# Mutating a nanobody against a bacterial OmpR/PhoB-type domain

Target, a bacterial OmpR/PhoB-type domain-containing protein: MLILTFEDSEEEILNHIISCVNTGARAFQVIENAKTNLSFNGLEIDNINRLVRKQKQEIDLTFTEFEILYLLANNLGRVFSKEQIYDIVWKESYSGDYNIVMSHIRNLREKIEDNPSKPIYIQTVWGVGYRFNKNLSSGL

Starting nanobody: QVQLVESGGGLVRTGGSLRLSCAASGSVDENSLFKWYRQAPGLQREWIATIISENSIYYASSVEGRFTGSRENEETVYLYLNNLEPEDTAVYYCEVLVHKSLKRYWGQGTQVTVSS

Computed backbone of the complex, before any changes:
């Protein structure tokens, strides 16, 4: 059994391989490597290439903004406190002001939300922390 | 209160493998964060891995590809050490950041010694 994996940018090559297999009347299995690509209601997150697209247009995120976005989106629906986000993203225990996390969330919302004051992707759970909205995962 | 017990350390030859475990007792839930650290003699404690869930684990670049973390349940995590080198000799520590209390607890560590 031969297993080939392709990124979204390799669609043309994939289509040529599929065409060759079909004309040859041979069994061929295509396995898409979707575990690194997340898609939610027009927001696409590519962890391998560190690319984010909104409505198919690239959004330029800082390193830290991307790390926060991916953390939340890869743990769909889980609530993270600002202390937890700091520990994971900065990979250290920080005893200072965690407001830097809030600043990054605000900047991230300004880049990905249609209305940052009424966010649909990155939700605040008052008194607890932040989560990525689990109701967007069905491919819209 | 939370108590952590690390185990699985020992003496192993270069290229060998070990599985470390960290078992928590007390109020630890699925949303608590586990981390692995190590400390070699005379050096500062080095972050190795952060285990969020079975599908969400972060690694230090020094061990990525060789070490694999896993979370069996809300109270137990593992660290699989593969292709060990003498530079991996250290006391390995587990830390938990408890979700509800935001308190940190450390285990006493387990010694890993890699011989040439």
């Amino acid at each position: 059994m031969l297993i080939l994996t392709f990124e979204d940018s390799e669609e043309e090559i994939l289509n040529h391989i599929i065409s060759c297999v079909n004309t040859g009347a041979r069994a061929f299995q295509v396995i898409e490597n979707a575990k690194t690509n997340l898609s939610f209601n027009g927001l696409e997150i590519d962890n391998i290439n560190r690319l984010v697209r909104k409505q198919k247009q690239e959004i330029d995120l800082t390193f830290t903004e991307f790390e926060i976005l991916y953390l939340l989106a890869n743990n769909l629906g889980r609530v993270f406190s600002k202390e937890q986000i700091y520990d994971i993203v900065w990979k250290e225990s920080y005893s200072g002001d965690y407001n830097i996390v809030m600043s990054h969330i605000r900047n991230l919302r300004e880049k990905i939300e249609d209305n940052p004051s009424k966010p649909i992707y990155i939700q605040t759970v008052w008194g607890v922390g932040y989560r990525f909205n689990k109701n967007l995962s069905s491919g819209l | 209160q939370v108590q952590l017990v690390e185990s699985g350390g020992g003496l192993v030859r270069t290229g060998g493998s070990l599985r470390l475990s960290c078992a928590a007792s007390g109020s630890v839930d699925e949303n608590s964060l586990f981390k692995w650290y190590r400390q070699a003699p005379g050096l500062q404690r080095e972050w190795i891995a952060t285990i969020i869930s079975e599908n969400s684990i972060y690694y230090a670049s020094s061990v990525e590809g060789r070490f694999t973390g896993s979370r069996e349940n809300e109270e137990t995590v593992y660290l699989y050490l593969n292709n060990l080198e003498p530079e991996d000799t250290a006391v390995y520590y587990c830390e938990v950041l408890v979700h509800k209390s935001l308190k940190r607890y450390w285990g006493q560590g387990t010694q890993v010694t890699v011989s040439s």

The site centred on a helical stretch of the target bearing Glu83, Gln84, Asp87 and Ile88, flanked by loops carrying Arg78, Phe80 and Lys91. Numbering is sequential along each chain and follows no antibody scheme. All structures and outcomes here are computed predictions, untested by experiment.

## I52S

Ile52 in CDR2 rested against target Phe80 and Ile88 and made a backbone hydrogen bond with target Arg78. With serine, the predicted interface was less stable, so the starting design remained the incumbent. No reliable pose emerged, leaving lost hydrophobic packing as only a guess at the cause.

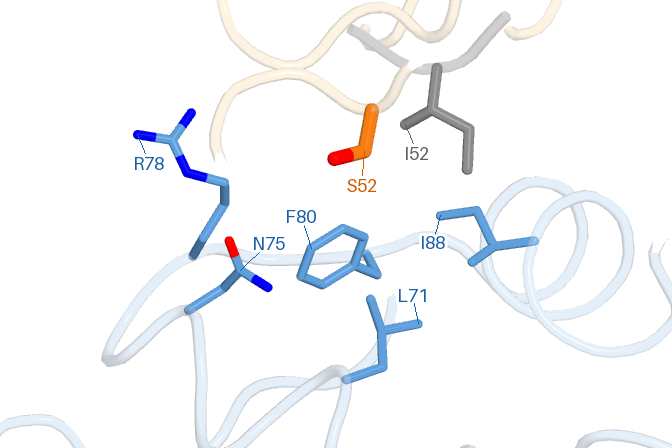
I52S near target Arg78, Phe80 and Ile88, with the old side chain gray, the new one orange and target residues blue. These views use one predicted model apiece and draw its polar contacts as dashes; the text follows the consensus of the predictions, so the two can differ.

## S32D+H99L

Ser32 in CDR1 grazed target Arg78, and His99 in CDR3 grazed target Val79 and Gln84. Predicted affinity stood above the incumbent's, and both mutations were carried forward.

Leu99 packed against target Ser81, Gln84 and Val128, while Asp32 stayed peripheral. Binder Glu30 gained a backbone hydrogen bond to target Arg78, and binder Lys35 lost its bond to the backbone of target Asp87. Leucine's packing plausibly helped, but neither mutation was tried alone.

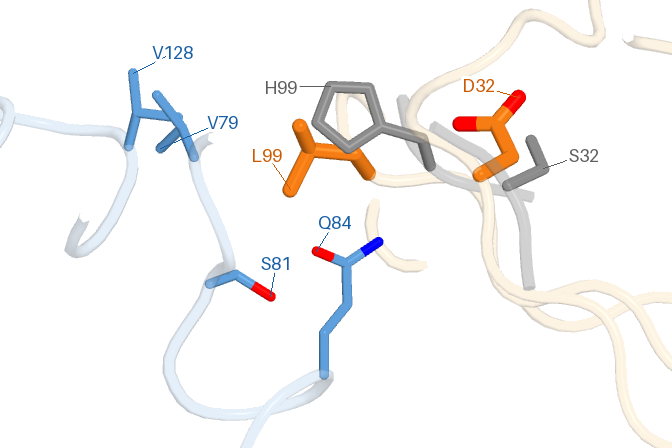
S32D+H99L with target Val79, Ser81, Gln84 and Val128.

## L102R

Leu102 in CDR3 lay against target Glu83. The variant was predicted to bind far more tightly and became the incumbent. Arg102 kept the packing, added a salt bridge to Glu83 and hydrogen-bonded to the backbone of target Gly127 and Val128. The likely benefit was giving a carboxylate a polar partner in place of a hydrocarbon.

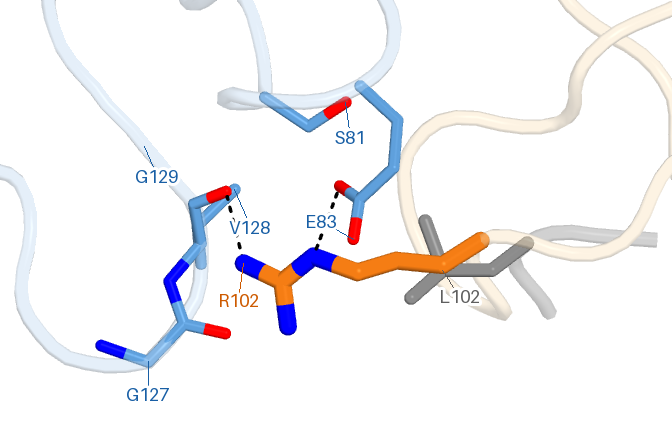
L102R with target Glu83, Gly127 and Val128.

## D32R

Asp32 only brushed target Arg78 and Gln84. The modelled interface was less stable with arginine, so aspartate stayed. Arg32 made little contact, and binder Glu30 and Asn31 lost their backbone hydrogen bonds to Arg78. A positive charge near that target arginine may have unsettled the loop.

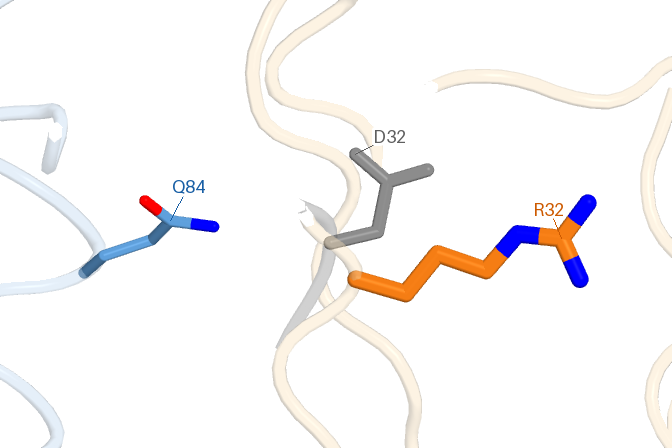
D32R with target Gln84.

## R104L

Arg104 in CDR3 formed a salt bridge with target Asp87 and a hydrogen bond with target Tyr98. Predicted affinity fell far below the incumbent's. Leu104 hardly reached target Asp87 and Ser93. Binder Lys35 and Leu97 gained contacts with Asp87, but these apparently could not replace the charge pair.

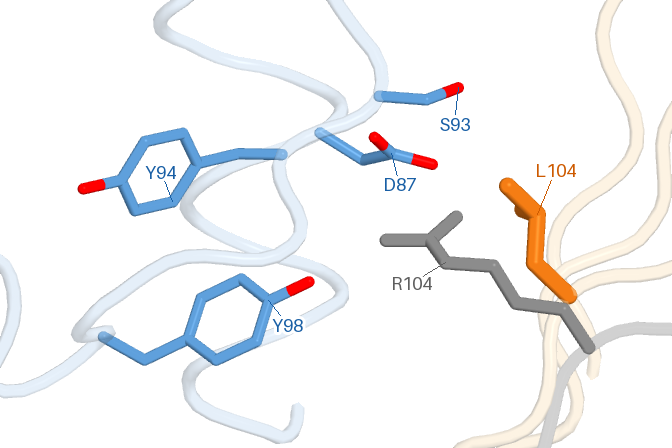
R104L with target Asp87, Ser93 and Tyr98.

## L99P

Leu99 by now nestled among target Val79, Phe80, Ser81, Gln84 and Val128. The proline variant was predicted to bind far more loosely than the incumbent. Pro99 retained only Gln84, and binder Leu97 lost its backbone hydrogen bond to that residue. Proline's short ring probably underfilled the patch and constrained the loop.

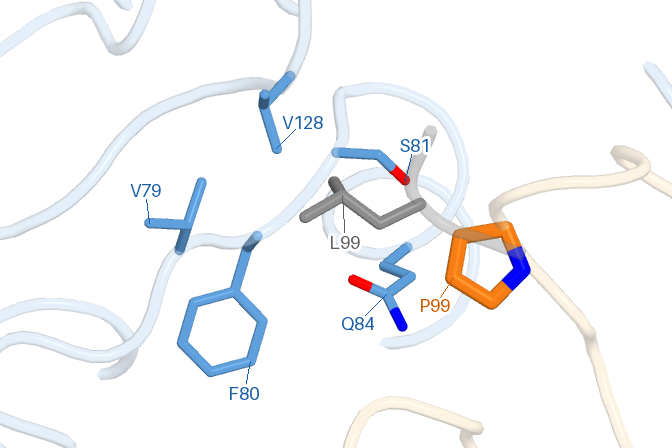
L99P with target Val79, Phe80, Ser81, Gln84 and Val128.

## L99E

Glutamate replaced the same leucine, in the patch around target Phe80 and Val128. The computed interface was far less stable, and Leu99 stayed. Glu99 hydrogen-bonded to target Ser81 but packed only against Gln84, while binder Leu97 and Arg102 also lost contacts. One hydrogen bond seemed poor compensation for placing a charge on a partly nonpolar surface.

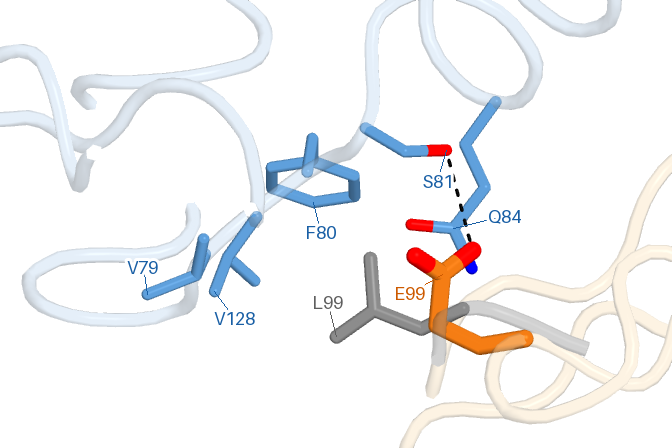
L99E with target Phe80, Ser81, Gln84 and Val128.

## I52L+L97G

Ile52 contacted target Arg78, Phe80 and Ile88. Leu97 in CDR3 lay across target Glu83 and Gln84, with a backbone hydrogen bond to the latter. Expected affinity stood far below the incumbent's.

Leu52 kept Arg78 and Phe80 but lost Ile88, and Gly97 scarcely met Gln84. Glycine may have left a gap and loosened CDR3, although the two mutations' effects could not be separated.

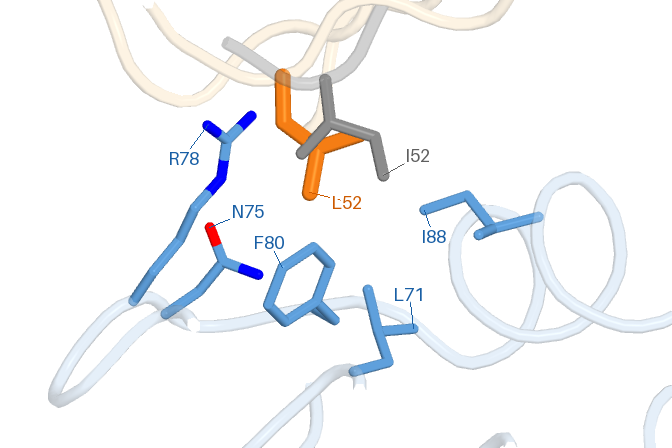
I52L with target Arg78, Phe80 and Ile88.

## L97Q+R102Q

Leu97 covered target Glu83 and Gln84, while Arg102 engaged target Glu83, Gly127 and Val128. Binding was predicted to be looser than the incumbent's. Gln97 made only glancing contacts. Gln102 still lay against Glu83 and hydrogen-bonded to target Ser81, without the salt bridge. Lost packing at 97 was a plausible contributor, though it was not isolated.

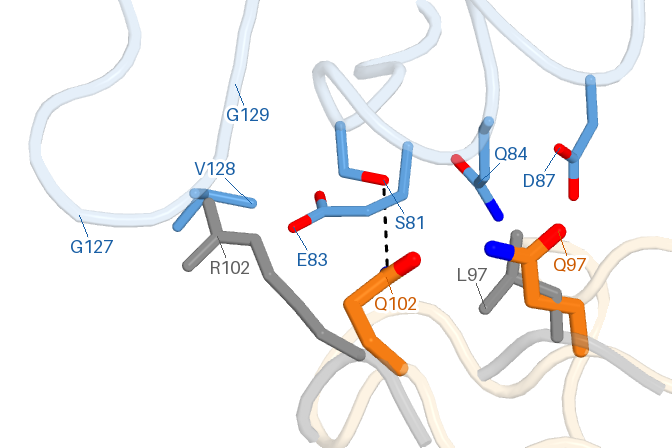
L97Q+R102Q with target Ser81, Glu83, Gln84 and Asp87.

## D32V

Asp32 sat at the rim, just touching target Arg78 and Gln84. With valine, the modelled interface was about as stable as before, and the incumbent was kept. Val32 gained a backbone hydrogen bond to Arg78 as binder Glu30 lost one. The negative charge at 32 therefore looked dispensable.

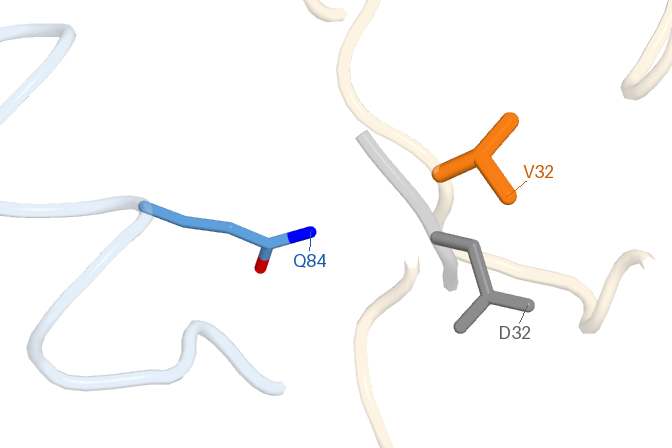
D32V with target Gln84.

## L33F

Leu33 in CDR1 pressed against target Gln84 and Ile88. Predicted affinity with phenylalanine was far below the incumbent's. Phe33 touched the same pair, but binder Ile52 lost its backbone bond to target Arg78, and binder Leu99 lost target Phe80. The larger ring may have pushed neighbouring contacts apart.

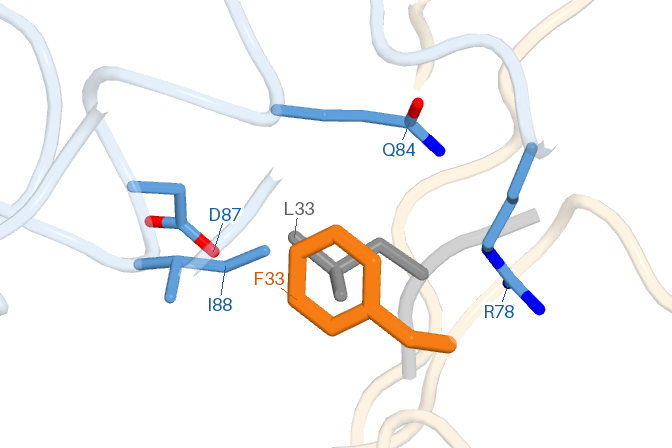
L33F with target Arg78, Gln84 and Ile88.

## L97I

Leu97 packed against target Glu83 and Gln84. Its isomer gave looser predicted binding, so leucine stayed. Ile97 preserved the backbone bond to Gln84 but packed against target Asp87 instead, and binder Arg104 lost its bond to target Tyr98. Side-chain shape apparently mattered here as well as hydrophobicity.

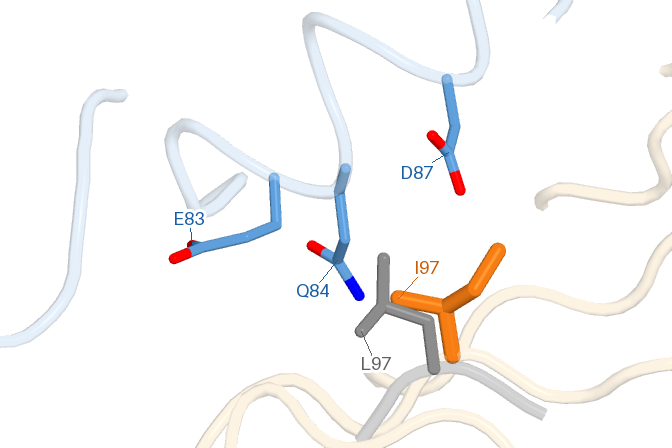
L97I with target Glu83, Gln84 and Asp87.

## N31H+R104K

Asn31 in CDR1 made backbone hydrogen bonds with target Arg78 and Gln84, and Arg104 engaged target Asp87 and Tyr98. The predicted interface was less stable than the incumbent's.

His31 kept both backbone bonds. Lys104 kept the salt bridge but lost Tyr98, and binder Lys35 lost its own salt bridge to Asp87. Arginine's broader head may support this network better, but a cost from His31 could not be excluded.

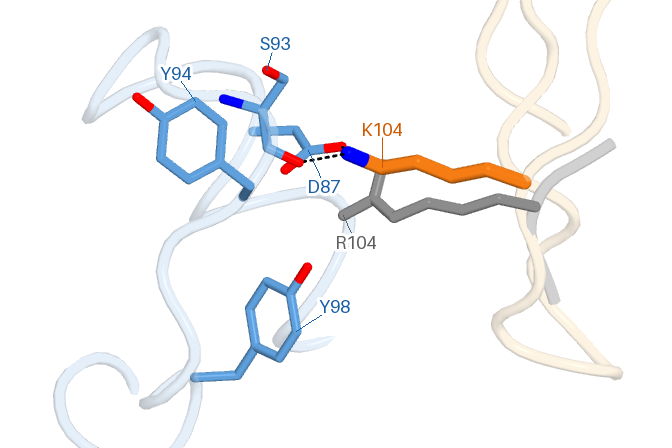
R104K with target Asp87, Ser93 and Tyr98.

## Y58W

Tyr58 in CDR2 leaned on target Ile88 and Lys91. Computed affinity dropped far below the incumbent's. The variant could not be placed confidently, so no contacts explain the result, though the indole may have been too bulky.

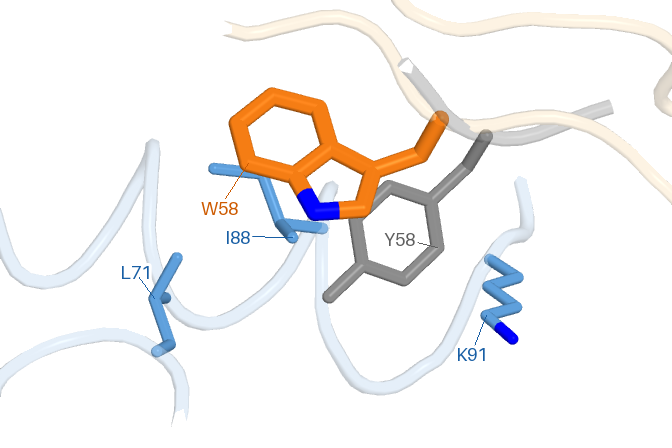
Y58W with target Leu71, Ile88 and Lys91.

## R102S

Arg102 paired with target Glu83 and reached the backbone of target Gly127 and Val128. Predicted binding with serine was on par with the incumbent's, and arginine was retained. Ser102 simply hydrogen-bonded to Glu83. This suggested that the earlier gain over leucine required neither a positive charge nor a long reach, and that a polar partner for Glu83 sufficed.

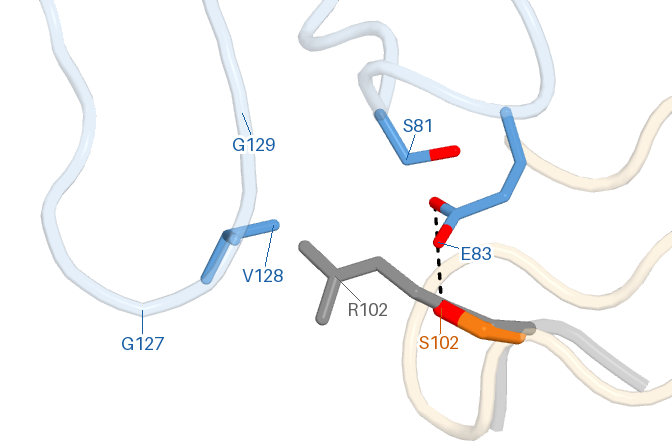
R102S with target Glu83, Gly127 and Val128.

## T50I

Thr50 in CDR2 only skimmed target Ile88. The modelled interface was more stable with isoleucine, and this variant became the incumbent. Ile50 packed against Ile88. Replacing a hydroxyl with hydrocarbon, while keeping the β-branch, probably extended the nonpolar cluster around that target residue.

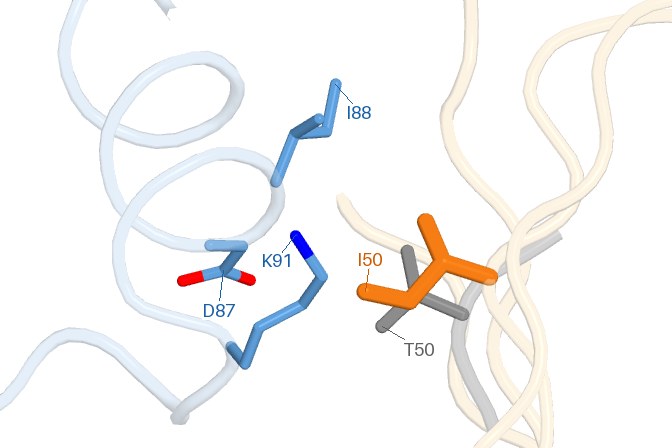
T50I with target Asp87, Ile88 and Lys91.

## S56G

Ser56 in CDR2 made marginal contact with target Asn75. Predicted affinity stood about level with the incumbent's, and serine stayed. Gly56 had no persistent target contact, suggesting that this edge position contributed little.

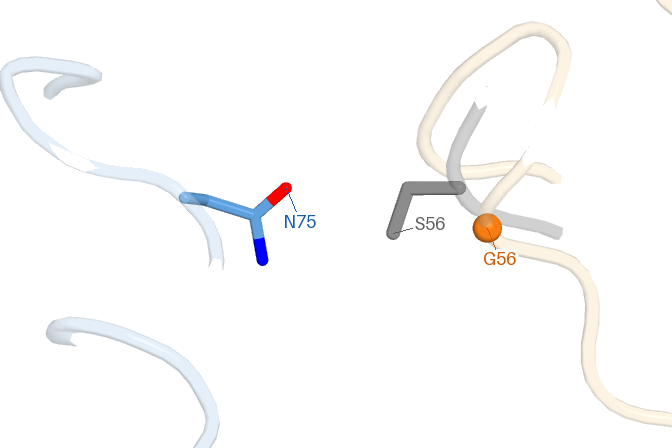
S56G with target Asn75.

## L99G+R104N

Leu99 filled the patch around target Phe80 and Val128, while Arg104 paired with target Asp87 and rested on target Ser93. The variant was predicted to bind far more loosely than the incumbent. Gly99 merely grazed target Gln84, and Asn104 hardly reached Asp87. Both losses probably mattered, given the earlier single mutations at these positions.

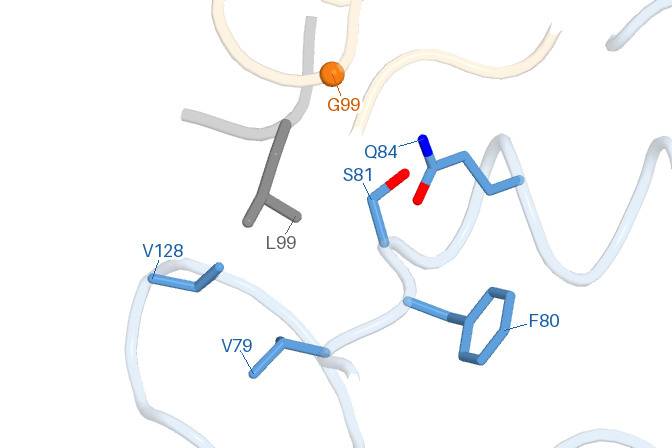
L99G with target Val79, Phe80, Ser81, Gln84 and Val128.

## S32D+T50I+H99L+L102R

The best design carried these four mutations. Its interface was modelled with confidence, and its predicted binding was far better than the starting nanobody's.

Final nanobody: QVQLVESGGGLVRTGGSLRLSCAASGSVDENDLFKWYRQAPGLQREWIAIIISENSIYYASSVEGRFTGSRENEETVYLYLNNLEPEDTAVYYCEVLVLKSRKRYWGQGTQVTVSS

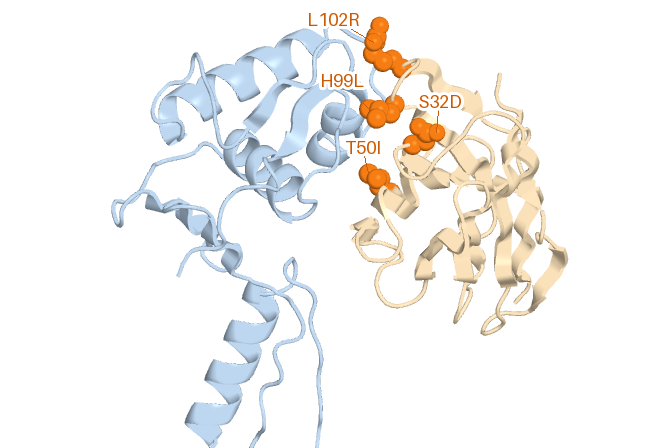
The final complex, with the target pale blue, the binder pale orange and side chains that differ from the start as orange spheres.

## What this target wants from a binder

The predictions favored closely fitted aliphatic side chains in two clusters. Binder Leu33, Ile50 and Ile52, joined by the aromatic Tyr58, surrounded target Ile88. Binder Leu97 and Leu99 covered target Gln84, with Leu99 extending to Val79, Phe80 and Val128.

They also favored polar partners for the target's acids: arginine at binder position 104 for Asp87, and arginine or serine at 102 for Glu83. Backbone hydrogen bonds from CDR1 and CDR2 held target Arg78, while binder positions 32 and 56 tolerated some change.

Among binder changes, the predictions argued against larger rings at 33 or 58, serine at 52, arginine at 32, β-branching at 97, proline or glutamate at 99, and giving up the salt bridge at 104.